Binder design against an AraC-family transcriptional regulator

The binder covers a helical surface on a bacterial AraC-family transcriptional regulator, where leucines, alanines and a phenylalanine lie among charged side chains. It is a minibinder of 70 residues with three helices. All structures and outcomes here are computed, not measured.

Target sequence: MSIQLEIRSYSGAGRHTHDYVQVLVPMRGAMQLDVEGQVDVVASQCVAVIPSLHAHDFAPSRDCSLMVLDVERAALAEAAPRLVDTRVPLVSRLDPFAWRLFHLLGAEIGQNARRARDAAPLALAGLRLVAPRPGHRRDAAARVTEFAKGCMAGQRVPVAEMAEGAGLGQSQFHAVFRATTGQSPKQYQLARSFERAADLLASTDEPVAEIAYRLGYQNASSFNRQFKRRFGVTPSVFRAAGRTA

Starting binder: MDWDKLSKSEQKLVILYGLYERLGKDESLLESIIKFFNKFLASSDDSSPIVVKNIEDFLEYVKKYKEVFS

This is the structural model for those sequences.
Amino acid sequence: MSIQLEIRSYSGAGRHTHDYVQVLVPMRGAMQLDVEGQVDVVASQCVAVIPSLHAHDFAPSRDCSLMVLDVERAALAEAAPRLVDTRVPLVSRLDPFAWRLFHLLGAEIGQNARRARDAAPLALAGLRLVAPRPGHRRDAAARVTEFAKGCMAGQRVPVAEMAEGAGLGQSQFHAVFRATTGQSPKQYQLARSFERAADLLASTDEPVAEIAYRLGYQNASSFNRQFKRRFGVTPSVFRAAGRTA
Amino acid sequence: MDWDKLSKSEQKLVILYGLYERLGKDESLLESIIKFFNKFLASSDDSSPIVVKNIEDFLEYVKKYKEVFS
């Protein structure tokens, strides 16, 4: 088979070299790549193209799952010749249609090897839609920020862990994140926690104290004070107002 | 046009047609699209799955969903 297709989950860093071209599309999370000194992060709405016979180090985010396409160079040269050009950037942004196509394929394949084999012709055809531009590069700072936001999804994450996952020292990570978002990573996480709290207040009957504890507050008083500072009303008033609408 | 209002089967049809169109309406590619669509559409959580038997049937669905595609 000239193309191998699978959905692969990653839990640890590693290093590979192989004689085929590897194309990576994130299904969940993100991955930091170092391809012979060229460092970038493949995350949401992006694709990575690792040329054949290039050693690469990789470090996944928490909860990282990627669509992995291993393509013989000759087959790729025929189907998508621009992807075998040595000037192809390591990471490129996918247009929304290409992103949806690969996500459709990933969802239908799951962990089923027979479905992956059946989808391979469409995956190869989908590679023809990838249009990397020579010399075009995405802002690495923006990709680091998207990686960190992905790590924060649904939970609080220590800043040190986010920095380590992005392959940066904490000072570097803080500087990049603040330059990109206007907030420190801690400030951003806190704001997201209160947005989640507001959603839970509006959509569930969960007690305010339980919401506070789920978000890492040791007592409801501290949570209530901070919530009121951000939303102008207490959590109980906020919930009541949403229910009168 | 409203993606969120489409069933999963309809979303798959839109994506597969979009691929076909963007690759120059290549009929040899269309057979692979139909084969993939048939193998994967029936496995969706959709209560009313769309079944596409051949090229003619596919094009009939394209006509039916013309406003979604335009």

At the start, binder helix 1 lays Ile15 and Leu19 against target Phe97 and Leu101, while helix 2 sets Phe36 against target Leu105, Ala119 and Leu122. Every residue numbered above 70 belongs to the target, and all others named here belong to the binder. Each candidate is made from, and compared with, the best design so far, called the working design.

1. Trp3, in a binder loop, only grazes target Arg100. What does W3F do? Prediction: The candidate scores above the starting binder and becomes the working design. Phe3 rests against Arg100, and new contacts join Leu16 to Leu104, Leu19 to Ala125 and Phe36 to Asp118. The smaller ring may fit more easily beside the arginine, letting the helices settle.

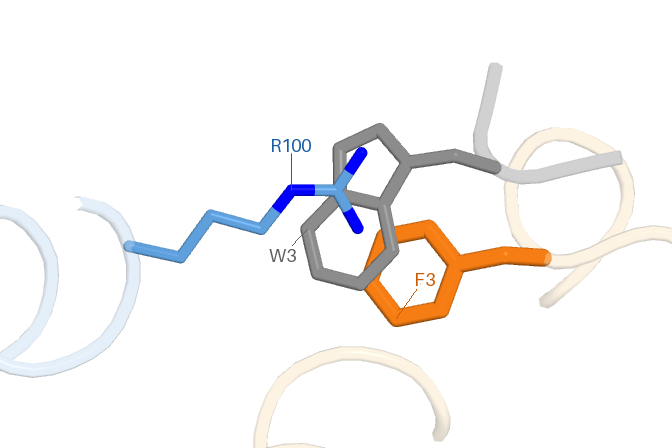
W3F is shown beside Arg100, with the old side chain gray, the new one orange and the target blue. Each close-up shows one of several predicted models, with close polar atoms joined by dashes; some don't hold up in repeat predictions, and the text doesn't count them.

2. Leu23 in helix 1 lies against target Ala125, Arg128 and Leu129. How does L23A fare? Prediction: It scores above the working design and is kept. Ala23 hardly reaches those residues, but Leu19 and Ile33 both gain contact with target Leu122, as Leu19 leaves Phe97 and Leu129. A small, helix-friendly residue here probably lets other side chains seat better.

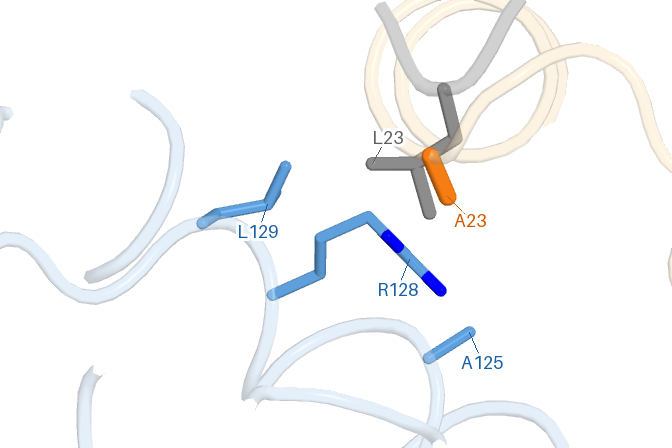
L23A is shown with target Ala125, Arg128 and Leu129.

3. Binder Leu19 touches Leu101, Leu122 and Ala125, and Phe36 touches Leu105, Glu108, Asp118, Ala119 and Leu122. Phe40 meets Arg115 and Asp118, while Leu41 meets Glu108. What follows from L19F+F36P+F40H+L41N? Prediction: This set scores far below the working design and is dropped. The binder shifts, and Ile15 and Leu16 lose Leu104. Phe19 lies toward Phe97 and Leu129, Pro36 reaches only Pro121 and Leu122, and Asn41 has no lasting contact. His40 takes over part of the old Phe36 site and hydrogen-bonds to Glu108. Replacing a large nonpolar anchor with helix-breaking proline is a likely cause, though no change is isolated.

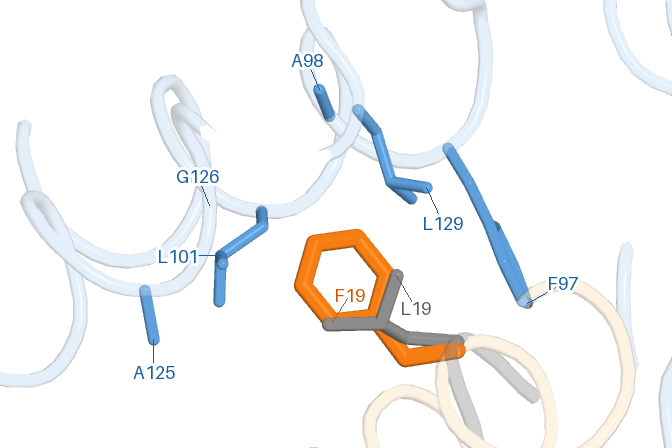
L19F is shown near target Phe97, Leu101 and Leu129, with the old binder laid onto the new pose.

4. Leu41 in helix 2 leans on target Glu108. Does L41Q matter? Prediction: The two designs score about level, so Leu41 stays. Gln41 makes no stable target contact, while Lys39 draws against Asp118. The leucine's contact with a charged side chain seems to contribute little.

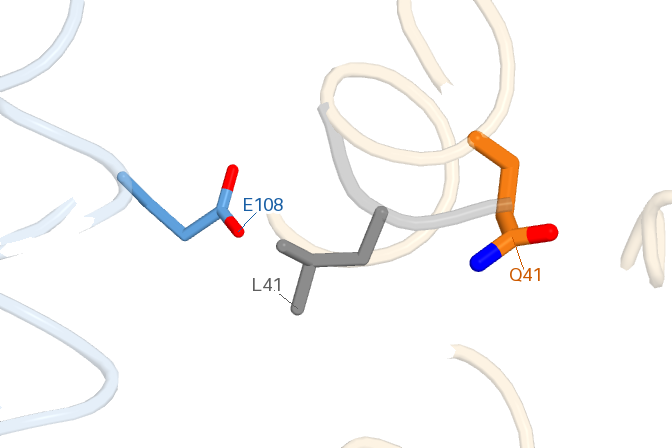
L41Q is shown with target Glu108.

5. Binder Lys39 forms a salt bridge with Asp118, and Phe40 rests on Arg115 and Asp118. Where does K39H+F40W land? Prediction: It roughly ties with the working design and is not adopted. His39 just brushes Asp118, whereas Trp40 hydrogen-bonds to it and lies against Arg114 and Arg115. The new contacts may offset the lost bridge, or neither may count for much.

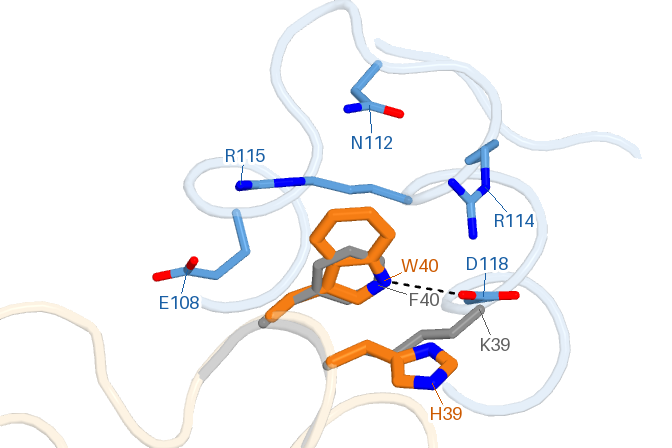
K39H+F40W is shown with target residues including Arg114, Arg115 and Asp118.

6. Binder Ala23 sits at the edge of contact with Ala125, Arg128 and Leu129. What happens with A23P? Prediction: Proline scores below alanine, which stays. Pro23 touches Arg128, and Asp26 gains a salt bridge to that arginine, but Ile33 loses Leu122 and Lys35 loses its bridge to Asp118. Proline lacks the backbone hydrogen that a helix uses for bonding, so it may distort helix 1 and displace helix 2.

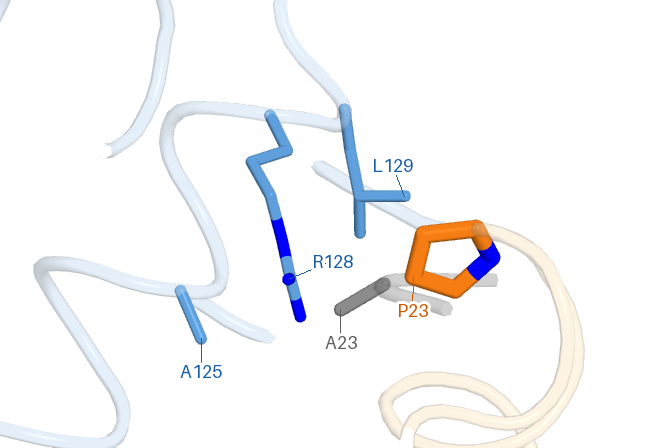
A23P is shown with target Ala125, Arg128 and Leu129.

7. Lys35 in helix 2 pairs its charge with target Asp118. How does K35Q compare? Prediction: There is no clear difference, and lysine is retained. Gln35 has no steady partner on the target. The bridge appears dispensable, perhaps because it is exposed to water and Lys39 also pairs with Asp118.

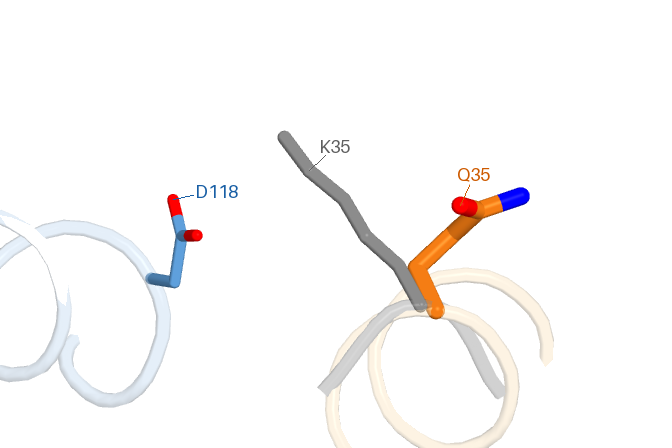
K35Q is shown with target Asp118.

8. Binder Phe3 lightly touches Arg100 in the working design, and Ser32 skims Pro121 and Leu122. Leu19 sits against Leu101, Leu122 and Ala125, and Phe40 against Arg115 and Asp118. What comes of F3G+L19N+S32A+F40P? Prediction: The candidate scores far below the working design and is discarded. In a shifted pose, Gly3 and Pro40 make no lasting contact, Ala32 still skims its neighbors, and Ile33 loses Leu122. Asn19 touches Phe97 and Leu101 and hydrogen-bonds to the Phe97 backbone. A polar group on the nonpolar patch and a proline within helix 2 are both plausible causes, but they cannot be separated.

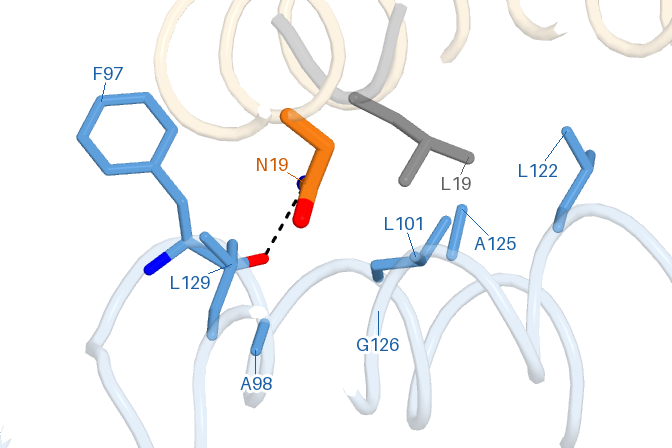
L19N is shown with target residues including Phe97, Leu101, Leu122 and Ala125.

9. Binder Phe40 contacts Arg115 and Asp118, while Val62 in helix 3 has no regular target contact. What is the effect of F40I+V62G? Prediction: The pair scores above the working design, and both changes carry forward. Ile40 takes over from Leu41 against Glu108, Lys39 nestles against Asp118, and Phe69 reaches Phe97. Gly62 stays off the target. A more compact residue at 40 may suit helix 2, although Gly62 could also act by letting helix 3 adjust.

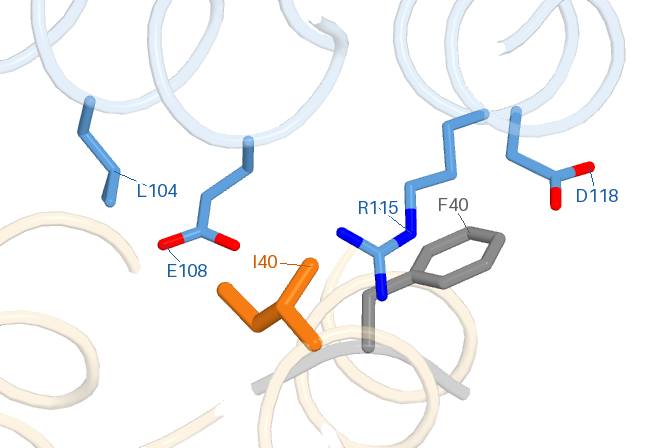
F40I is shown with target Leu104, Glu108, Arg115 and Asp118.

10. Binder Lys39 now both rests on Asp118 and forms a salt bridge with it. What does K39L bring? Prediction: It scores about even with the working design, which is unchanged. Leu39 lies against Arg115 and Asp118, suggesting that side-chain packing can stand in for the charge pair.

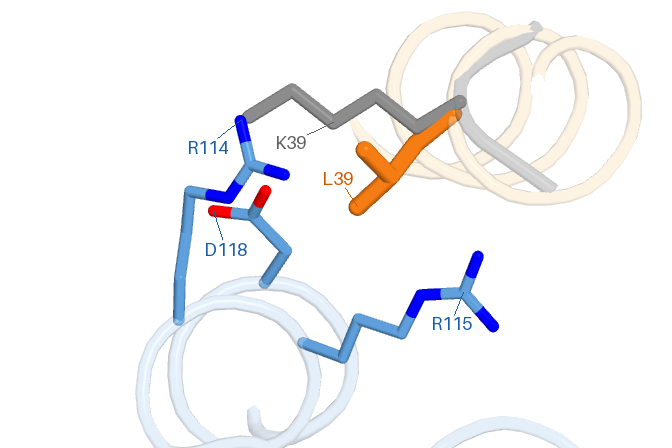
K39L is shown with target Arg114, Arg115 and Asp118, with the old binder laid onto the new pose.

11. Asp4, in a binder loop, is marginally in contact with target Arg100. How does D4E do? Prediction: The result is essentially a tie, and the change is not taken up here. The longer Glu4 forms a salt bridge with Arg100. Its benefit may be cancelled by the cost of shedding water and fixing a flexible side chain.

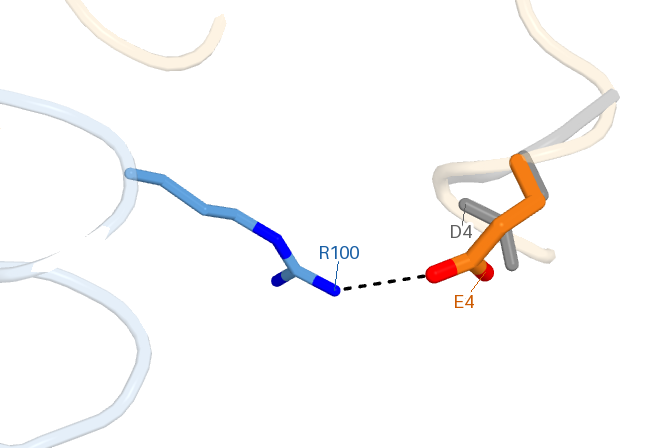
D4E is shown with target Arg100.

12. Binder Ile15 nests among Phe97, Arg100, Leu101 and Leu104, and Ile40 touches Glu108. What about I15E+I40E? Prediction: This candidate scores below the working design, so both isoleucines remain. Glu15 forms a salt bridge with Arg100 but loses Phe97 and Leu101. Glu40 bridges to Arg115 but sits near the like-charged Glu108. Phe3 and Phe69 also lose their packing against the target. Lost nonpolar contact and charge repulsion probably outweigh the new bridges, with each change's share unknown.

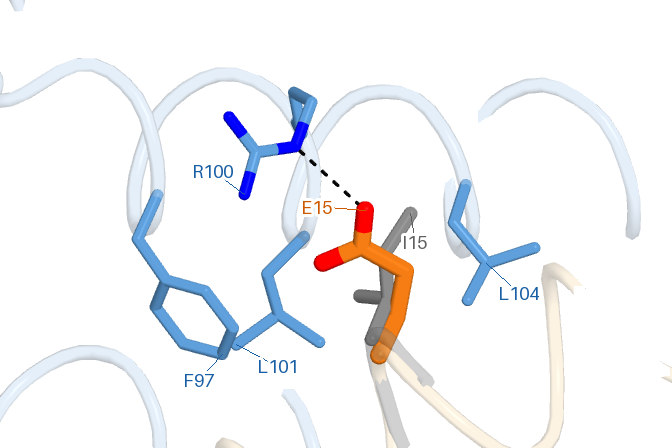
I15E is shown with target Phe97, Arg100, Leu101 and Leu104.

13. Asn54 lies in a binder loop with no persistent target contact. How does N54D turn out? Prediction: It scores on a par with the working design and is left out. Asp54 does not engage the target either, which probably explains the tie.

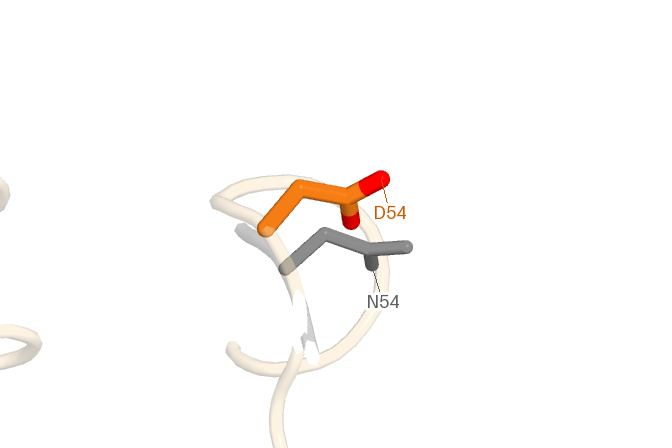
N54D is shown, with no target residue close enough to be drawn.

14. Binder Asp4 grazes Arg100. In helix 3, Phe69 touches Phe97, while Lys66 and Val68 have no steady target partner. Where does D4E+K66N+V68L+F69V stand? Prediction: It scores above the working design and replaces it. Glu4 only brushes Arg100, and the other new residues stay off the target. Ile40 gains Arg115, while Ile15 loses Phe97 and Ala23 loses a backbone hydrogen bond with Arg128. These contacts do not explain the gain. D4E alone was neutral, which points to the helix 3 changes or to the combination.

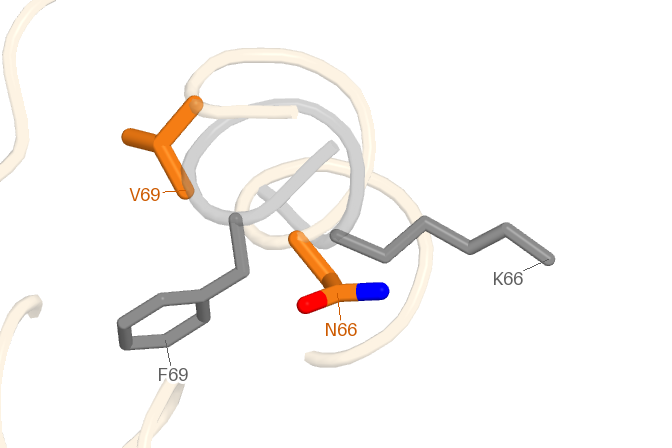
K66N+F69V is shown with the old binder laid onto the new pose and no target residue near enough to draw.

15. Binder Phe3 rests on Arg100, Leu29 on Ala125, and Ile40 on Glu108 and Arg115, while Ser43 just reaches Arg115. What results from F3E+L29M+I40M+S43M? Prediction: The combination scores below the working design and is set aside. Glu3 forms a salt bridge with Arg100, Met29 touches Leu122 and Ala125, Met40 touches Leu104 and Glu108, and Met43 meets Arg115. Ile15 regains Phe97, but Arg22 loses Leu129. The contacts offer no clear cause, though losing the ring at 3 or ordering flexible methionines may carry a cost.

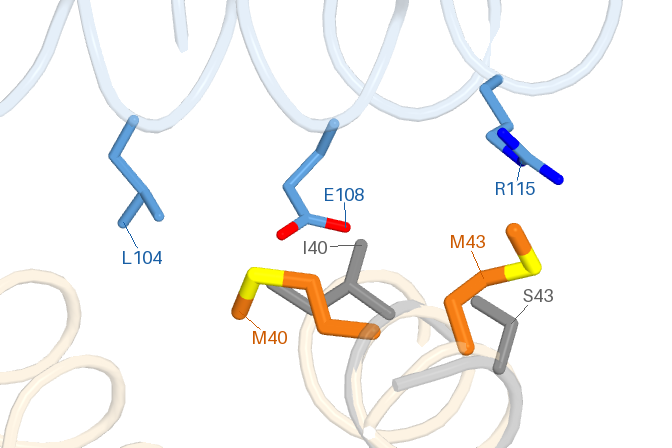
I40M+S43M is shown with target Leu104, Glu108 and Arg115.

The best design overall is candidate 14, which carries W3F+D4E+L23A+F40I+V62G+K66N+V68L+F69V. It scores far above the starting binder, and its interface is predicted with confidence.

Final binder: MDFEKLSKSEQKLVILYGLYERAGKDESLLESIIKFFNKILASSDDSSPIVVKNIEDFLEYGKKYNELVS

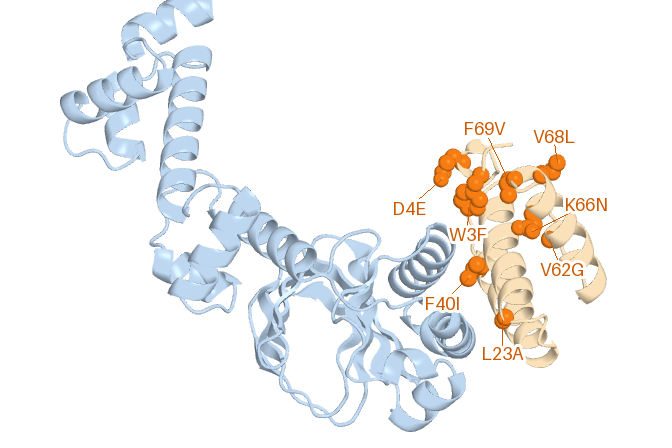
The final complex is shown with the target pale blue, the binder pale orange and side chains that differ from the start as orange spheres.

The predictions favor a nonpolar center. Binder Ile15, Leu16 and Leu19 cover target Leu101, Leu104, Leu122 and Ala125, while Leu29, Ile33 and Phe36 cover Ala125, Leu122, Ala119 and Leu105. Around it, smaller side chains are favored at several positions: phenylalanine over tryptophan at 3, alanine over leucine at 23 and, with less certainty because it came with V62G, isoleucine over phenylalanine at 40.

At the rim of the modelled interface, binder Arg22 lies against Phe97 and Leu129, Lys12 pairs with Glu108, and Lys35 and Lys39 pair with Asp118. Either bridge to Asp118 can go with little predicted effect, and adding one to Arg100 brings no clear gain. The predictions argue against proline in the contacting helices and, on the evidence of combined changes only, against polar or charged residues at 15 and 19 and an acidic residue at 40 beside target Glu108.